The target is a bacterial ABM domain-containing protein: MPQGKEAKMIVRIGEFQAAEGKSEDLYDFLQSLSSYITQSKGCISYDVFRKYDSPESFAVIERWLSVEAHKASVDNFPKDQMKAAMPLFGRAPKGSYYQS

The starting nanobody, numbered sequentially along its chain, is: QVQLQESGGGLVQPGSSLRLSCAASGFDFLRQLMHWVRQAPGKGPEWVSIIFRSGDVKNYATSVKGRFSISRDNPSKTLYLQMNSLRPEDSAVYYCARGMPVPTPKSTRLPSAYRGQGTQVTVSS

Predicted starting complex, target first:
């Protein structure tokens, strides 16, 4: 809960779609990122959701102290591990920043 | 209690093979993606391989691709790493890990809650 003086929380909403037959593997991967992301500087929360009517689709809702903090976590993530997960994605993930 | 116990390391010559095992307990192994990571003296942890819950989806670091093979036996809750054509640069303590095996901001080591104690592999002529 970012309660510093005049802190504005940033919400990042990511959208993910699994490759054919990879829905549970993608879910596992997105859930496994929690330990890295929640320990990154500036992370408030990280939650994975299944899309209600589409078992291949997921949303990840993240809360951050700043856009820069989220970008730093992405830049610091090990490239080999991200590359290893690429076969799970049916299309490029999408994401946008929101502010309260 | 989450427990992971690696075994199968040893001292071998270049070109040799070794098979590492990791016995898991205290968590739902069947729903966990699993990793192998390794750490050489004076270096940070190096990710080696990942395997997803069914065992059918797996991948490797570039440095070991084609030489190492990850597998799992879900009924016995055991993870394996077959290491072929070993090289001196493969020398390290090898850990099995669950979750995301990256160092925390407070340490250059993997948190012990996510890995076992490790097994030493030494490749030397």

Every structure and every verdict on binding here comes from computation, with nothing measured.

The first round puts alanine in place of the binder's Gly99 and arginine in place of Pro101, both in CDR3; the binder is now predicted to bind less readily. Position 99 trades a glancing contact with target Ser32 for one with Ser35. Arg101 hydrogen-bonds to target Gln39, where proline only grazed Gln81. These contacts do not explain the loss, and the starting design remains the baseline.

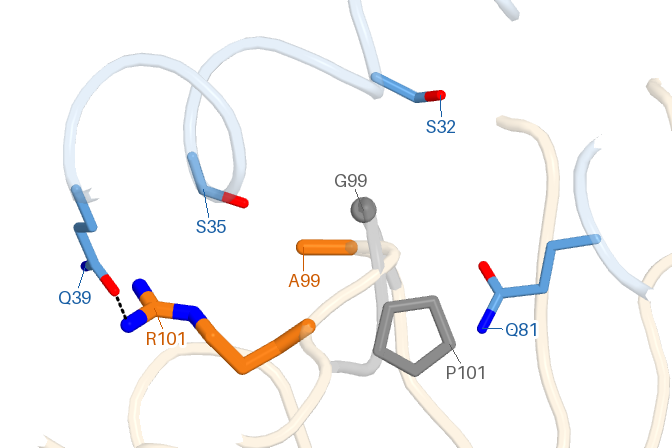
Arginine in place of Pro101 and alanine in place of Gly99, with old side chains gray, new ones orange, and target Ser32, Ser35, Gln39 and Gln81 blue. These views use one predicted model apiece and draw its polar contacts as dashes; a bond that most other predictions lack is treated as absent in the text.

The variant with serine in place of Ile50 and valine in place of Phe52, in CDR2, is dropped, with far worse predicted binding. Ile50 only brushes target Ala84, but Phe52 lies against Asp25, Phe29 and Leu88. The variant cannot be placed reliably, possibly because valine covers too little of that largely hydrophobic patch.

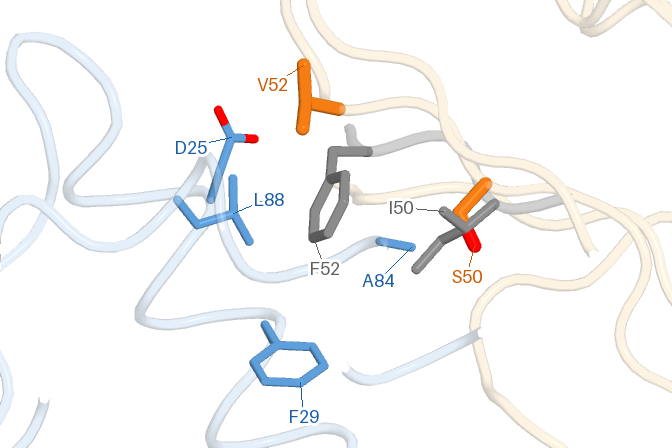
Valine in place of Phe52 and serine in place of Ile50, with target Phe29, Ala84 and Leu88.

The variant with glutamine in place of Leu33 in CDR1 and isoleucine in place of Met100 in CDR3 is predicted to bind better. The binder's leucine rested on target Asp28, Phe29 and Ser32; glutamine keeps the Phe29 contact and hydrogen-bonds to Ser32. Ile100 retains methionine's contacts with target Leu33 and Phe77 and exchanges Ser32 for Tyr36. Either a polar partner for the serine or a better hydrophobic fit could account for the gain. Both edits enter the baseline.

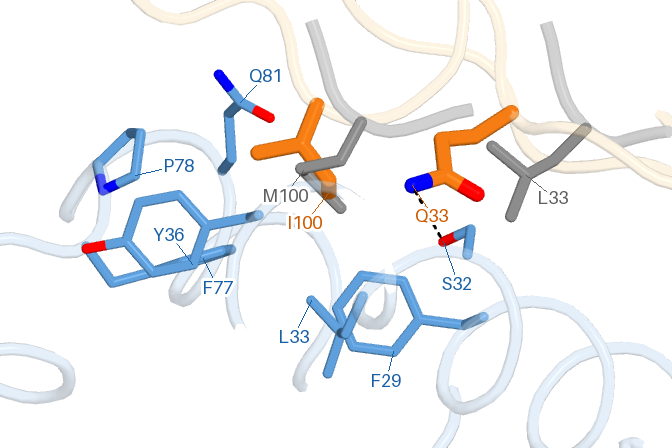
Isoleucine in place of Met100 and glutamine in place of Leu33, with target Ser32, Tyr36 and Phe77.

The next round puts tyrosine in place of Arg53 and valine in place of Ser54, in CDR2; predicted binding falls sharply. Arg53 lies along target Glu24, Asp25 and Asp28, forming a salt bridge with Asp28, while Ser54 hydrogen-bonds to Asp25. No dependable model of the complex emerges, but greasier side chains probably suit this acidic stretch poorly.

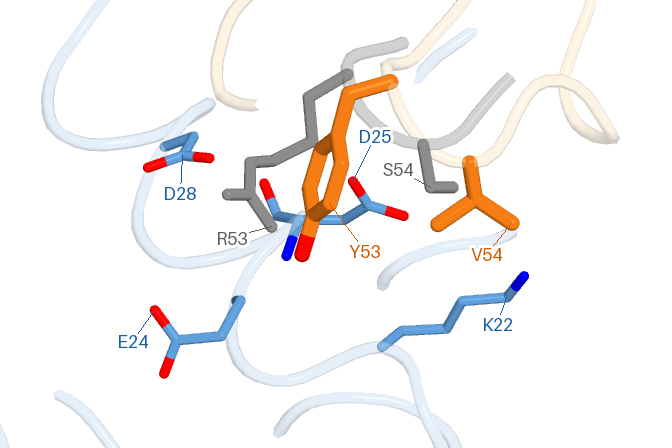
Tyrosine in place of Arg53 and valine in place of Ser54, with target Glu24, Asp25 and Asp28.

Asparagine in place of Arg31 in CDR1, with leucine in place of Ile100, is set aside for worse predicted binding. Arg31 forms a salt bridge with target Asp28, despite the like charge of target Arg50 nearby, whereas neutral asparagine hardly reaches Asp28. Leu100 touches target Ser32 instead of Tyr36, as methionine did. Either loss could matter.

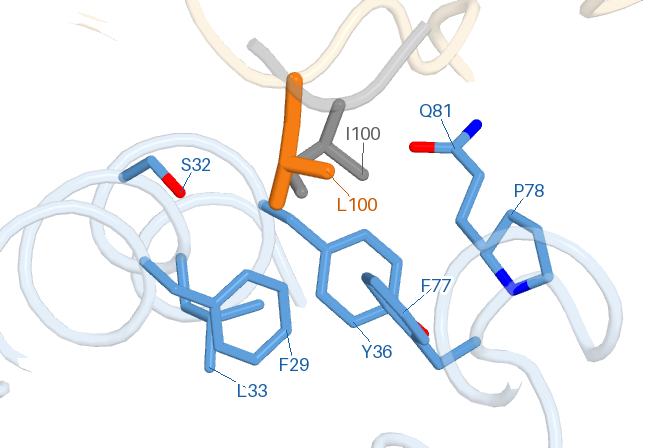
Leucine in place of Ile100, with target Ser32, Leu33, Tyr36 and Phe77.

The variant with asparagine in place of Arg53 and histidine in place of Pro101 is expected to bind far worse. Asn53 replaces the salt bridge to target Asp28 with a hydrogen bond and loses touch with Glu24 and Asp25. In this baseline Pro101 sits against target Gln81 and makes a backbone hydrogen bond to it, while histidine merely skims it. The two effects cannot be separated.

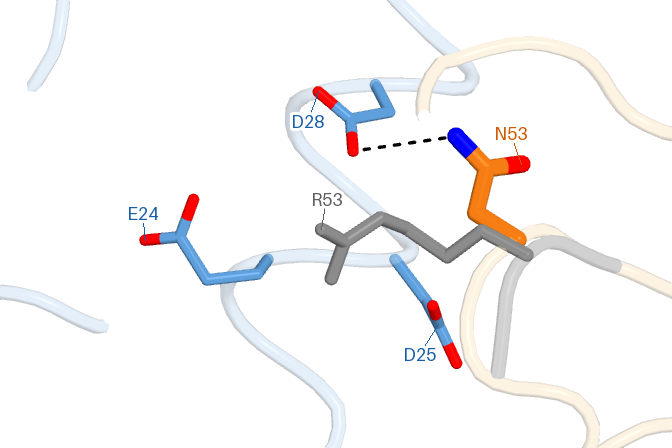
Asparagine in place of Arg53, with target Glu24, Asp25 and Asp28.

With serine in place of Arg53 and glutamate in place of Arg109, the binder is now predicted to bind more readily. Ser53 gives up the salt bridge but hydrogen-bonds to both target Asp25 and Asp28, and neighboring Ser54 gains a backbone hydrogen bond to Asp25. A small hydroxyl side chain may let the loop settle against the helix. Position 109, in CDR3, has no lasting target contact in either form. Both edits are carried forward.

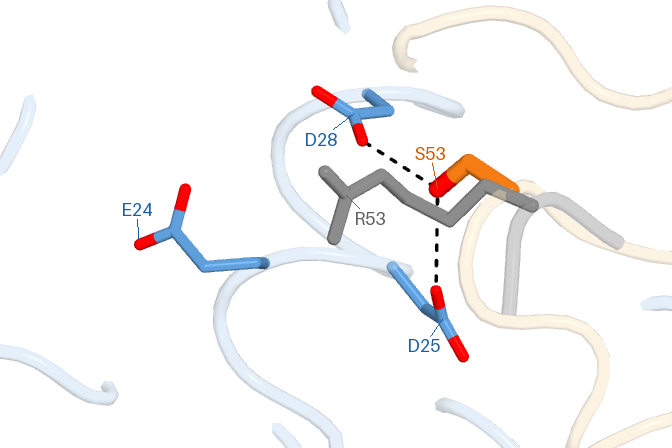
Serine in place of Arg53, with target Glu24, Asp25 and Asp28.

Serine in place of the binder's Gln32, with arginine in place of Ser53, is discarded, as modelled binding is far weaker. Position 32, in CDR1, makes no steady contact before or after. Arginine recovers its salt bridge to target Asp28, but the Ser53 hydrogen bonds and the Ser54 backbone bond disappear. This suggests that the network is worth more here than the charge pair.

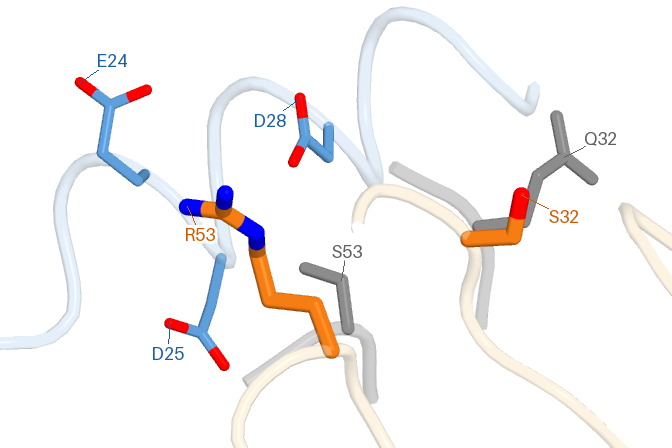
Arginine in place of Ser53 and serine in place of Gln32, with target Glu24, Asp25 and Asp28.

The variant with proline in place of Asn59 in CDR2 and valine in place of Ile100 is predicted to bind about as well. Proline keeps the contact with target Ala84, and valine keeps those with Leu33, Tyr36 and Phe77. Valine branches at the beta carbon as isoleucine does, which may preserve the fit. The baseline is unchanged.

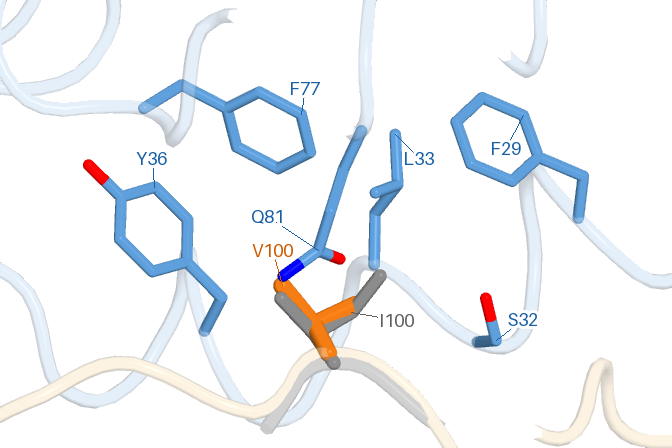
Valine in place of Ile100, with target Leu33, Tyr36 and Phe77.

The next round puts valine in place of Ile50 and tyrosine in place of Phe52; the binder is now expected to bind far less readily. Position 50 still only grazes target Ala84. Tyr52 keeps target Asp25 and Leu88 but loses Phe29, Ala84 and Ala85, suggesting that its added hydroxyl is hard to accommodate among these nonpolar side chains.

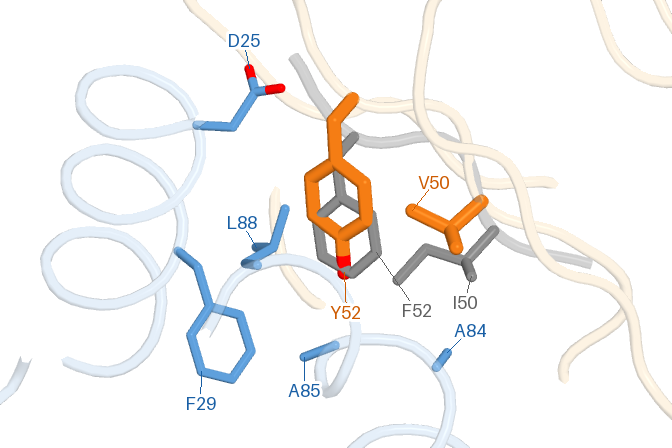
Tyrosine in place of Phe52 and valine in place of Ile50, with target Phe29, Ala84, Ala85 and Leu88.

Tyrosine in place of Gln33, with serine in place of Phe52, is dropped for much worse predicted binding. Ser52 leaves the hydrophobic patch and scarcely meets target Asp25. Tyr33 spreads over target Asp25, Asp28, Phe29 and Leu88, hydrogen-bonding to the Asp25 backbone instead of Ser32. A ring supplied from CDR1 apparently cannot make up for what is lost.

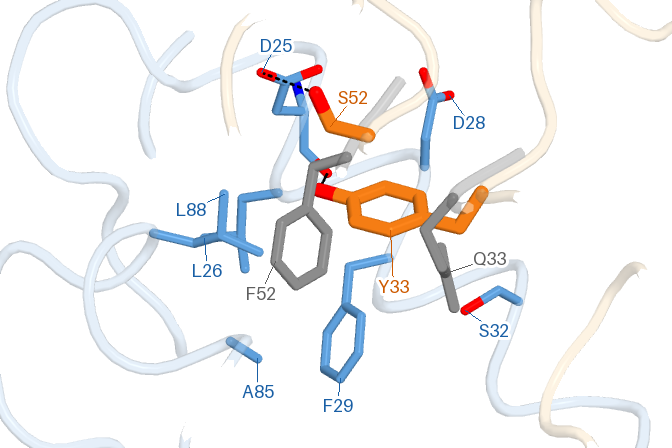
Tyrosine in place of Gln33 and serine in place of Phe52, with target Asp25, Phe29, Ser32 and Leu88.

The variant with valine in place of Phe52 and lysine in place of Ser53 is computed to bind far worse. Valine reaches target Asp25 and Leu88 but misses Phe29, Ala84 and Ala85. Lysine forms a salt bridge with target Asp28 at the expense of serine's hydrogen bonds, much as arginine does. Both edits plausibly contribute.

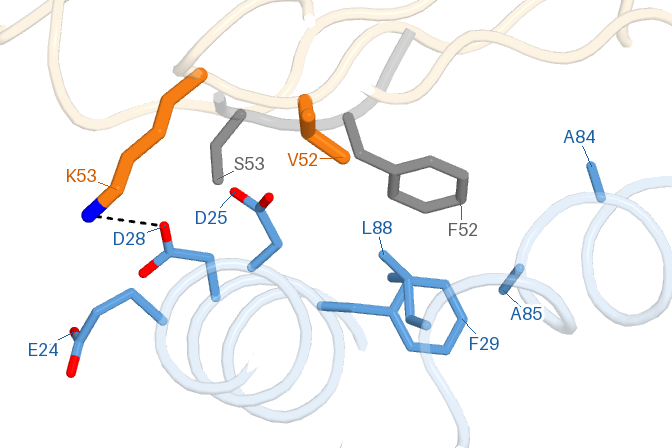
Valine in place of Phe52 and lysine in place of Ser53, with target Asp25, Asp28, Phe29 and Leu88.

With isoleucine in place of Gln33 and arginine in place of Ser53, predicted binding drops steeply. Isoleucine leans on target Phe29 but has no polar group for Ser32. Arginine pairs with both target Glu24 and Asp28, yet the Ser54 backbone bond is lost again. Salt bridges seem a poor exchange for these hydrogen bonds.

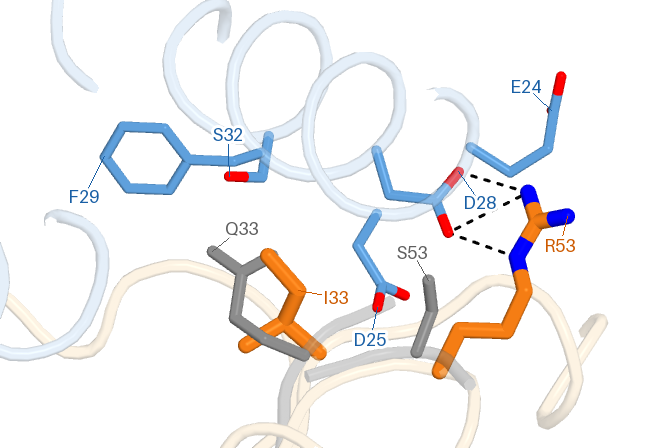
Arginine in place of Ser53 and isoleucine in place of Gln33, with target Glu24, Asp28, Phe29 and Ser32.

Tyrosine in place of Asn59, with leucine in place of Pro101, is kept, as predicted binding improves. Asparagine touched only target Ala84, and the larger ring also covers Lys83. Leucine preserves the backbone hydrogen bond to target Gln81 and adds close contact with that residue. Either edit may help by burying more of this helix, and both join the baseline.

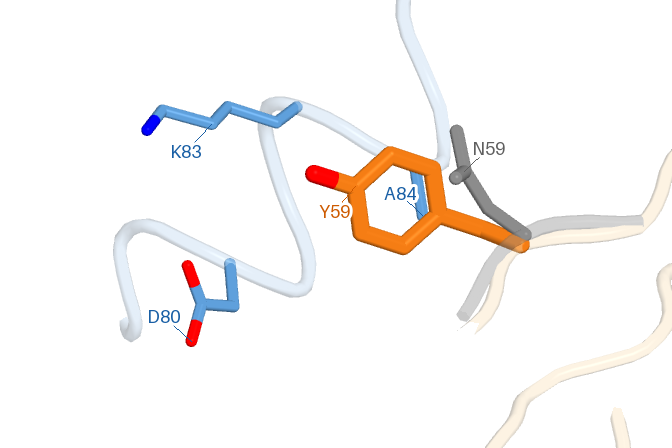
Tyrosine in place of Asn59, with target Asp80, Lys83 and Ala84.

The variant with threonine in place of Phe52 and histidine in place of Ser53 is predicted to bind far worse. It removes both the ring that meets target Phe29, Ala84, Ala85 and Leu88 and the hydroxyl that bonds to Asp25 and Asp28. Those losses are the likely cause, though the model is too uncertain to show new contacts.

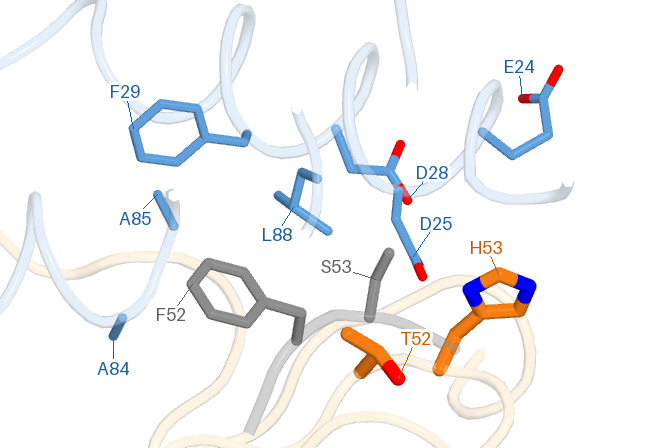
Threonine in place of Phe52 and histidine in place of Ser53, with target Asp25, Asp28, Phe29 and Leu88.

The next round puts leucine in place of Gln33 and arginine in place of Ser53; the binder is now predicted to bind much less readily. Leucine touches target Phe29 but forfeits the Ser32 hydrogen bond, and arginine trades serine's hydrogen bonds for salt bridges to Glu24 and Asp28. The binder's Ile100 also loses target Tyr36, so the cost may extend into CDR3.

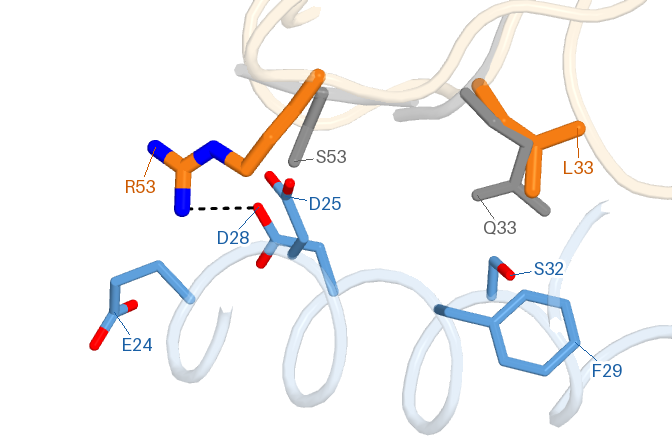
Arginine in place of Ser53 and leucine in place of Gln33, with target Glu24, Asp28, Phe29 and Ser32.

The best design carries Gln33, Ser53, Tyr59, Ile100, Leu101 and Glu109. It has a confidently modelled interface and is predicted to bind far better than the start. Its sequence is: QVQLQESGGGLVQPGSSLRLSCAASGFDFLRQQMHWVRQAPGKGPEWVSIIFSSGDVKYYATSVKGRFSISRDNPSKTLYLQMNSLRPEDSAVYYCARGILVPTPKSTELPSAYRGQGTQVTVSS

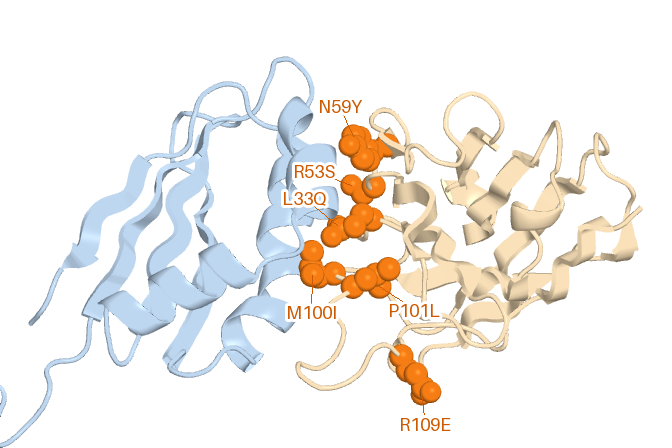
The final complex, with the target pale blue, the binder pale orange, and side chains that differ from the start as orange spheres.

Against this target, the predictions favor hydrophobic contacts bordered by hydrogen bonds, although the paired edits leave each residue's share an inference. The binder does best with phenylalanine at 52, against target Phe29, Ala84, Ala85 and Leu88, and with isoleucine or perhaps valine at 100, against target Leu33, Tyr36 and Phe77. Serines at 53 and 54 and arginine at 31 serve the target's Asp25 and Asp28, and glutamine at 33 partners its Ser32. Tyrosine at 59 and leucine at 101 together extend coverage of target Gln81, Lys83 and Ala84. The predictions argue against shrinking Phe52 or giving it a hydroxyl, against hydrophobic residues at 33, and against bulky or positively charged residues at 53, however inviting the acidic surface opposite may look.